Scientist: The target is a YbaB/EbfC family nucleoid-associated protein from Williamsia herbipolensis, and the design is a 64-residue minibinder with two helices.

Target sequence: MTNPENVDPYAHLGEMIERVGVLQKEALAITASALSHDRLVEVWVNATGVVIKIEIDPEAHAELGARGLAATITETTQEAAAIAQREVAVMTAQIREVTGIAKVTAELAQVPGLADLTTPVTASTTDPDSEERTKSRADRGGW

Starting binder: SERLLRRALRIARIIARAYRRRLIEENDGDPRAEPLIDKLVAQQFPVVLAELYQRFREQARRRS

Predicted starting complex, target first:
Amino acid sequence: MTNPENVDPYAHLGEMIERVGVLQKEALAITASALSHDRLVEVWVNATGVVIKIEIDPEAHAELGARGLAATITETTQEAAAIAQREVAVMTAQIREVTGIAKVTAELAQVPGLADLTTPVTASTTDPDSEERTKSRADRGGW
Amino acid sequence: SERLLRRALRIARIIARAYRRRLIEENDGDPRAEPLIDKLVAQQFPVVLAELYQRFREQARRRS
């Protein structure tokens, strides 16, 4: 059955595997950072949202107090993680389109019991934190 | 938790099987394509699983 002169009629699959591999490596290499509004705290995270570096201005504790500094670090970390997640989501969406798996997932979402496939992860991670916004403003005022 | 991971695994396997079937059909069922199809499915499976598990954990966290 094999024709040795039919070099590789499935080269498109091999190219897809290589392209996906490159995109996946790029996604895993994503890092992101955020700077607090007062510019006293900067946080760096990797593609999974794990903190890899925090830089704190030498005057930050004197200006914010322990509670204010902790709140600022928490907010800045959450912002950095959100940025990284958005960048990873863009790469993941590209992979799904390149491979055609997005179409498969959409078709399966029509099946009862599989509706969870349609719930976007990014929407649930970007819900507003109205209570934290209020607390952060009050804390900053009393810092 | 373990229950959320089991659900993610079940759904990820369903997606992987459907995706494999689609790739076989797109390549006219030629058995020469199957090793490459299997490589592509294997590349995608852990990504699909991780995304489903993260989604289920987020859903559970919002209810608590």

Where does the binder sit?

Colleague: On a mostly helical site. Its first helix lies chiefly against the target stretch from Thr99 to Leu117. Its connecting loop and second helix meet target Tyr10, Leu13, Met16 and Ile17, and that helix continues past target Ile101 and Arg96. All the structures and outcomes here are computed predictions, not measurements.

Scientist: Each trial changes the best design so far, the parent sequence. Does changing binder Arg32 to Gly make it a better binder?

Colleague: Yes, it is predicted to. Arg32, early in the second helix, rests against target Tyr10, whereas glycine only grazes that ring. Reduced contact doesn't explain a gain, though glycine may ease the turn out of the loop. Gly32 joins the parent sequence.

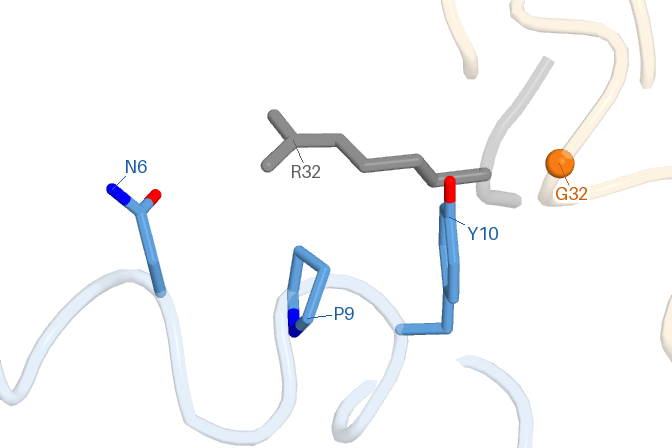
Arg32 to Gly, with the old side chain gray, the new residue orange, and target Asn6, Pro9 and Tyr10 blue. These views use one predicted model apiece and draw its polar contacts as dashes; the description keeps to bonds found in a majority of the models.

Scientist: Is Ile14 to Arg expected to increase the binder's affinity?

Colleague: No, a decrease is expected. In the first helix, Ile14 touches target Leu108. Arginine lies against target Leu114 instead, while binder Ile15 picks up target Ile101. A charged group probably suits this leucine patch less well than a hydrophobic one, so Ile14 stays.

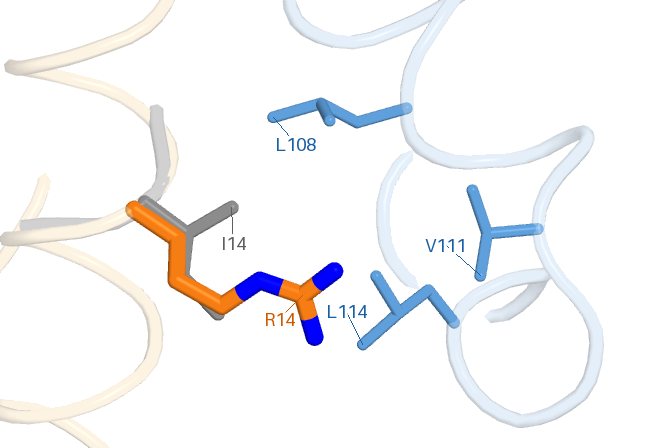
Ile14 to Arg beside target Leu108, Val111 and Leu114.

Scientist: Describe the predicted effect on binding of Arg61 to Glu.

Colleague: Decline, and a large one. Neither residue, near the binder's C-terminus, keeps a steady hold on the target. Yet the binder shifts, and its Arg22 loses both a salt bridge to target Glu107 and contact with the like-charged Lys103. The charge reversal may act indirectly, but local contacts don't show how. Arg61 stays.

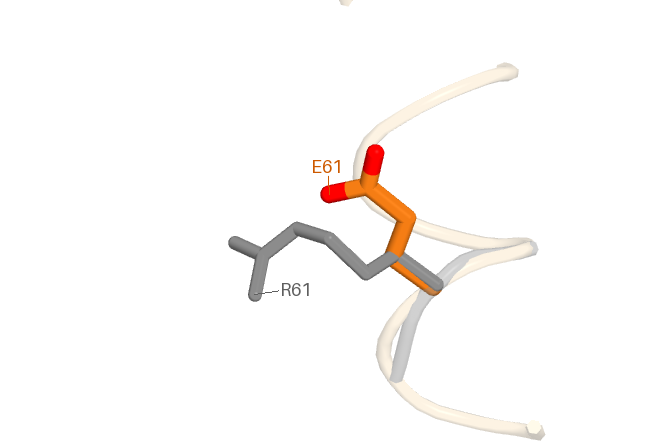
Arg61 to Glu, with no target residue near enough to draw.

Scientist: True or false: Arg7 to Leu would cost the binder some binding.

Colleague: True, a large loss is predicted. Arg7, in the first helix, only brushes target Asp116, but with leucine the binder cannot be placed reliably at all. A positive charge near that aspartate may matter more than the faint contact suggests. The change is dropped.

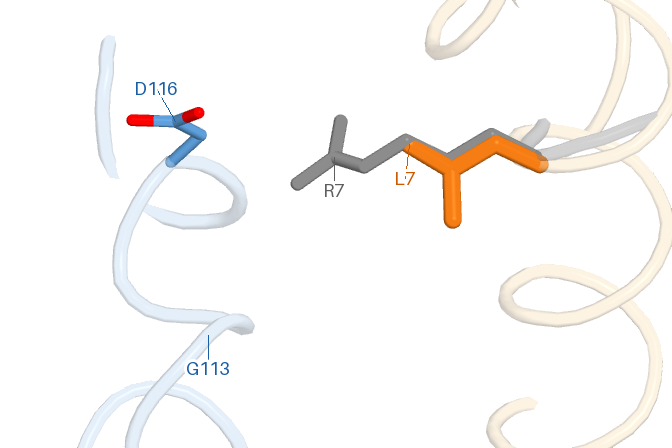
Arg7 to Leu, overlaid on the parent's pose, with target Gly113 and Asp116.

Scientist: Is Ser1 to Arg in the binder harmful or helpful to the complex?

Colleague: Very harmful, according to the prediction. Neither serine nor arginine makes a lasting target contact from the N-terminal tip. The binder moves on the target, but the contacts leave the loss unexplained. Ser1 is kept.

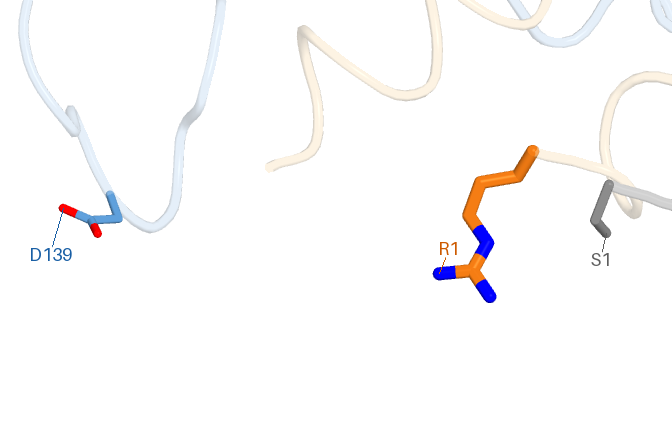
Ser1 to Arg, shown with target Asp139.

Scientist: Would ordering the Ile11 to Leu variant give me a better binder than I have now?

Colleague: No, a far worse one is expected. Ile11 sits against target Leu117 from the first helix, while the leucine variant has no dependable placement. Both side chains are hydrophobic and equal in size, so isoleucine's branching may be what fits here. Ile11 stays.

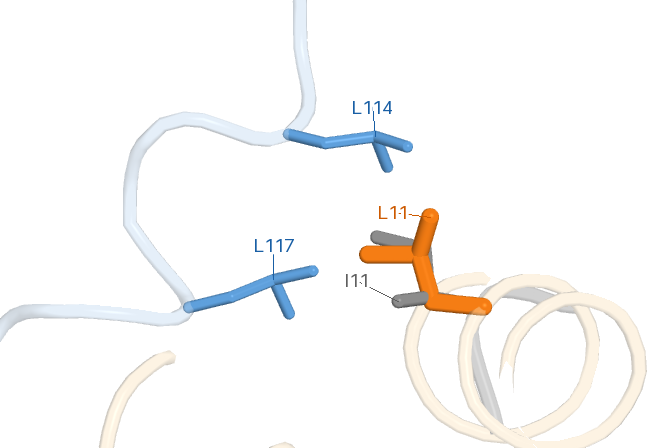
Ile11 to Leu, overlaid on the parent's pose, with target Leu114 and Leu117.

Scientist: Does Gln44 to Val make this a better binder?

Colleague: Yes, in the prediction it does. Gln44, midway along the second helix, touches target Thr99 and Ile101. Valine keeps only Thr99, but the binder resettles so that its Ile15 reaches target Ile101 and its Val47 meets target Thr92 and Ile95. A smaller, nonpolar side chain plausibly lets these surfaces close together. The parent sequence now carries Gly32 and Val44.

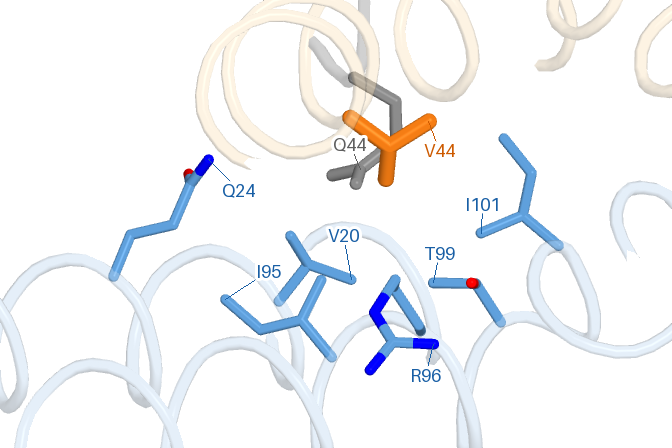
Gln44 to Val among target Val20, Gln24, Ile95, Arg96, Thr99 and Ile101.

Scientist: Is Ala33 to Ser expected to raise the binder's affinity?

Colleague: No, little difference is expected. Both small residues lie against target Tyr10 from the start of the second helix, so the added hydroxyl seems tolerated. Binder Arg7 gains a salt bridge to target Asp116, without a net benefit. Ala33 stays.

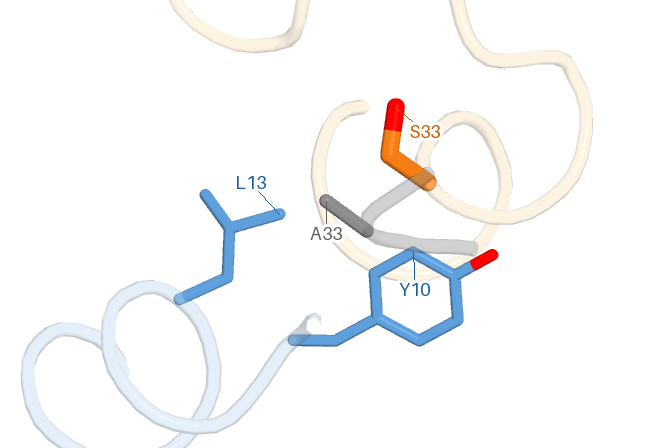
Ala33 to Ser next to target Tyr10 and Leu13.

Scientist: What is the predicted binding consequence of binder Leu40 to Ile?

Colleague: None. Leu40, in the second helix, nestles against target Met16 and Ile17. Isoleucine keeps both and adds target Leu13, which binder Asn27 now touches too. This hydrophobic patch appears to accept either shape, and the parent sequence keeps Leu40.

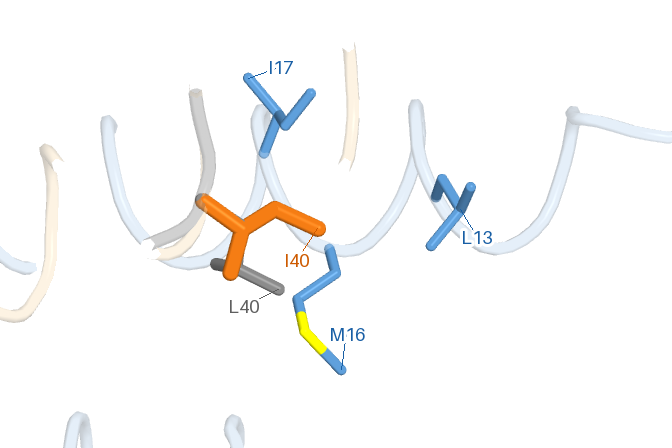
Leu40 to Ile with target Leu13, Met16 and Ile17.

Scientist: True or false: Tyr19 to Asp would cost the binder some of its binding.

Colleague: True, binding is predicted to weaken. From the first helix, Tyr19 hydrogen-bonds to the backbone of target Thr99 and lies against Thr99, Ile101 and Val104. Aspartate instead hydrogen-bonds to target Gln24, with the binder in a different pose. A short, charged side chain presumably cannot replace the ring's reach and nonpolar surface. Tyr19 stays.

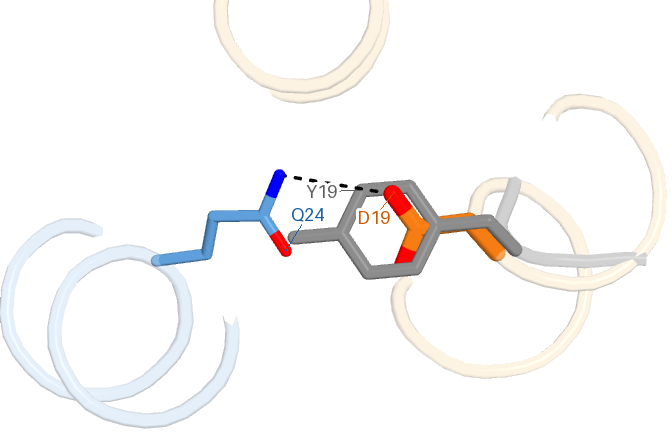
Tyr19 to Asp, shown with target Gln24.

Scientist: Does binder Phe56 to Gly help or harm the complex?

Colleague: Neither; it is modelled as roughly neutral. This position, late in the second helix, has no persistent target contact with either residue, which may be why losing the ring matters so little. The parent sequence is unchanged.

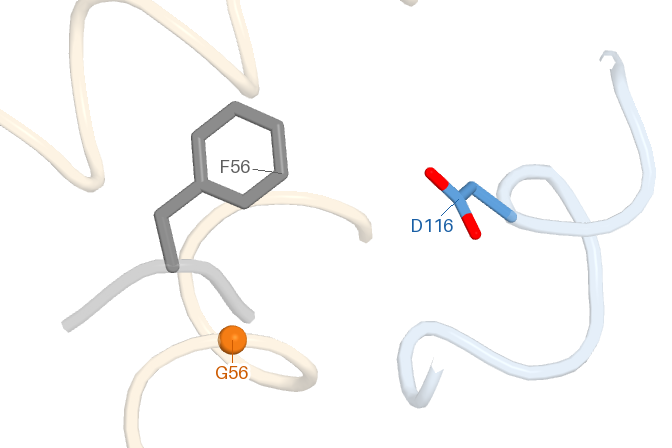
Phe56 to Gly, shown with target Asp116.

Scientist: Would I get a better binder by ordering Lys39 to Arg?

Colleague: No, an equivalent one is predicted. Lys39 leans on target Ile17 from the second helix, and arginine does likewise. Each offers a flexible hydrocarbon stem with a positive tip, which probably makes them interchangeable here. Lys39 is kept.

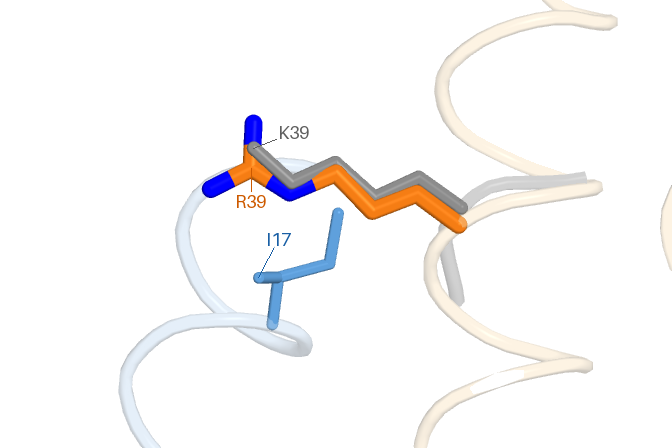
Lys39 to Arg beside target Ile17.

Scientist: Does Ile37 to Leu improve the binder?

Colleague: No, its predicted binding is about the same. Either residue contacts target Leu13 from the second helix. The pose moves, so that binder Arg55 gains a hydrogen bond to the backbone of target Thr119 while binder Gln59 leaves target Pro120. These may offset each other, and Ile37 stays.

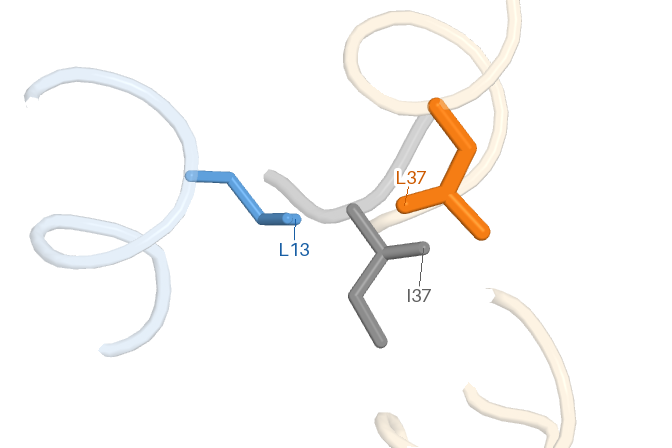
Ile37 to Leu beside target Leu13.

Scientist: Should I expect Asp30 to Tyr to increase the binder's affinity?

Colleague: No, a decrease is expected. Asp30, in the connecting loop, touches target Tyr10 and hydrogen-bonds to it. The new tyrosine rests on target Pro9 instead, and binder Ala33 also loses Tyr10. The bulky ring seems to disrupt an arrangement that suits a short hydrogen-bond acceptor. Asp30 stays.

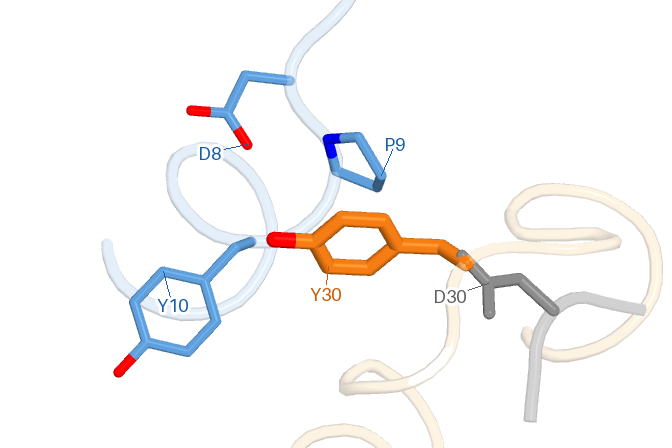
Asp30 to Tyr with target Asp8, Pro9 and Tyr10.

Scientist: Give me a verdict on the computed effect of binder Gln54 to Tyr on binding.

Colleague: None. Gln54, in the second helix, hardly reaches target Gln85, whereas the larger tyrosine settles against it. Binder Arg7 also forms a salt bridge with target Asp116. The added contacts bring no clear advantage in this trial, so Gln54 remains.

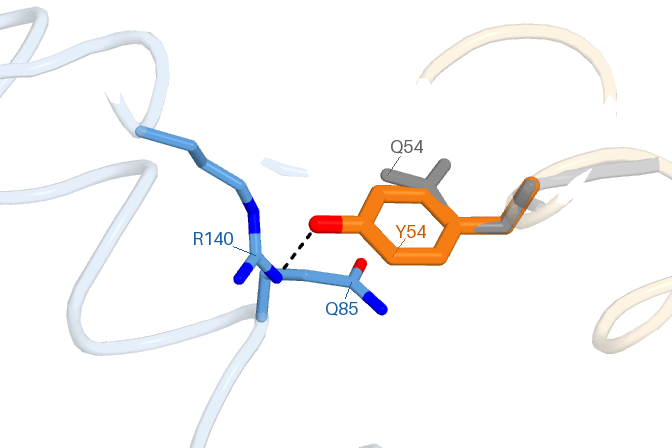
Gln54 to Tyr with target Gln85 and Arg140.

Scientist: True or false: Arg7 to Lys would cost the binder some binding.

Colleague: False; binding is predicted to hold level. Lysine turns arginine's faint contact with target Asp116 into a salt bridge, while binder Ile15 loses target Thr105 and binder Gln59 loses target Pro120. Set beside the leucine trial, this suggests that positive charge is what counts here. Arg7 stays.

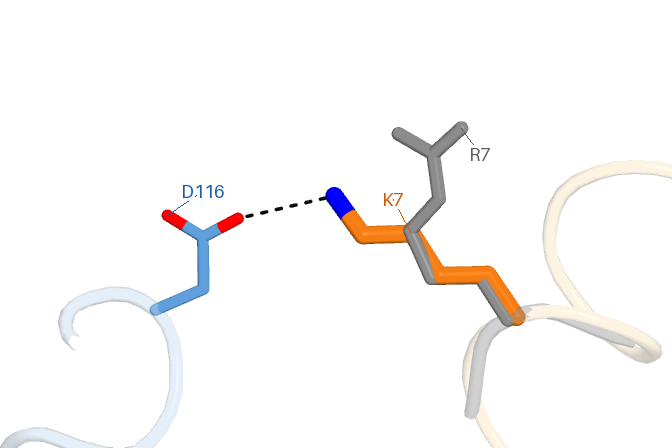
Arg7 to Lys beside target Asp116.

Scientist: Is binder Lys39 to Tyr harmful or helpful to the complex?

Colleague: Harmful, by a wide predicted margin. Tyrosine touches target Ile17 as lysine does, but the binder shifts, its Gln43 no longer packs against Ile17, and its Ile15 leaves target Thr105. Since arginine is tolerated, the cause may be the rigid ring, the missing charge or both. Lys39 stays.

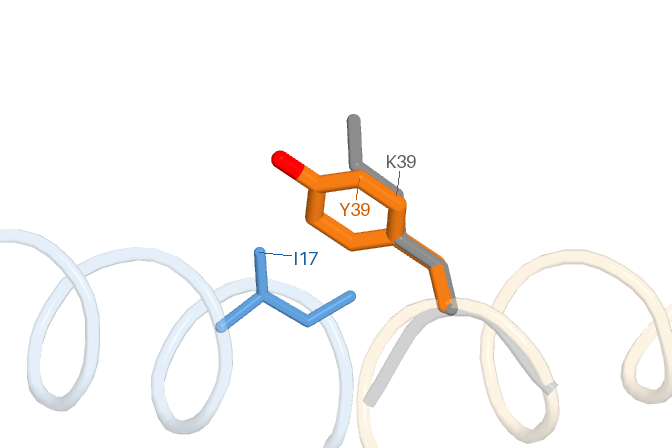
Lys39 to Tyr beside target Ile17.

Scientist: Would ordering Phe56 to Ala give me a better binder?

Colleague: No, an equivalent one is expected. Like phenylalanine, alanine has no regular target partner, although binder Ile14 gains contact with target Leu117. As in the glycine trial, the ring appears dispensable to the interface. The change is not carried forward.

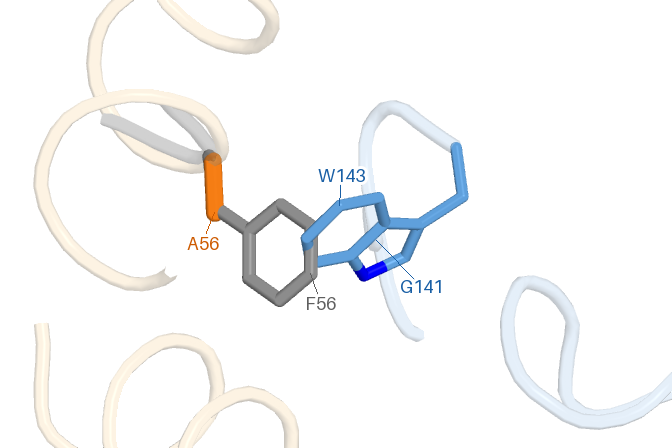
Phe56 to Ala, shown with target Gly141 and Trp143.

Scientist: Which design comes out best overall?

Colleague: The one combining Arg32 to Gly with Gln44 to Val. It is predicted to bind far better than the starting design, and its interface is modelled with confidence.

Final binder: SERLLRRALRIARIIARAYRRRLIEENDGDPGAEPLIDKLVAQVFPVVLAELYQRFREQARRRS

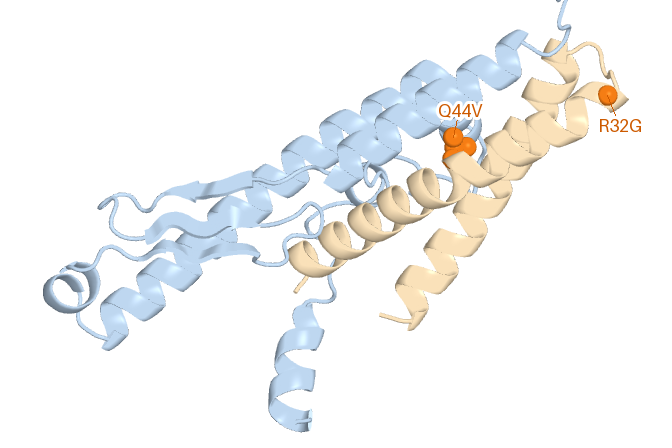
The whole final complex, with the target pale blue, the binder pale orange, and the changed residues Gly32 and Val44 as orange spheres.

Scientist: So what does this target want from a binder?

Colleague: The predictions favor hydrophobic packing along both helices, supported by a few polar contacts. On the first helix, binder Ile11 meets target Leu117, Ile15 and Ala18 cover target Leu108, and Tyr19 supplies both a ring and a hydrogen bond at target Thr99. On the second, binder Leu36, Ile37 and Leu40 cover the patch formed by target Leu13, Met16 and Ile17, with either leucine or isoleucine acceptable at 37 and 40. Compact, nonpolar valine is favored over glutamine at 44.

Around target Tyr10, they favor binder Asp30 as a hydrogen-bond partner and glycine at 32, with alanine or serine at 33. They also favor flexible, positive side chains at binder positions 7 and 39. The final model keeps salt bridges from binder Arg22 to target Glu107 and from binder Glu51 to target Arg96, though no trial tests these directly.

Scientist: And what should I avoid?

Colleague: In the binder, the predictions disfavor arginine at 14, aspartate at 19, tyrosine at 30 or 39, and leucine at 7 or 11. Positions without steady contacts need care too: 56 tolerates losing its ring, but arginine at 1 and glutamate at 61 each carry a large predicted cost.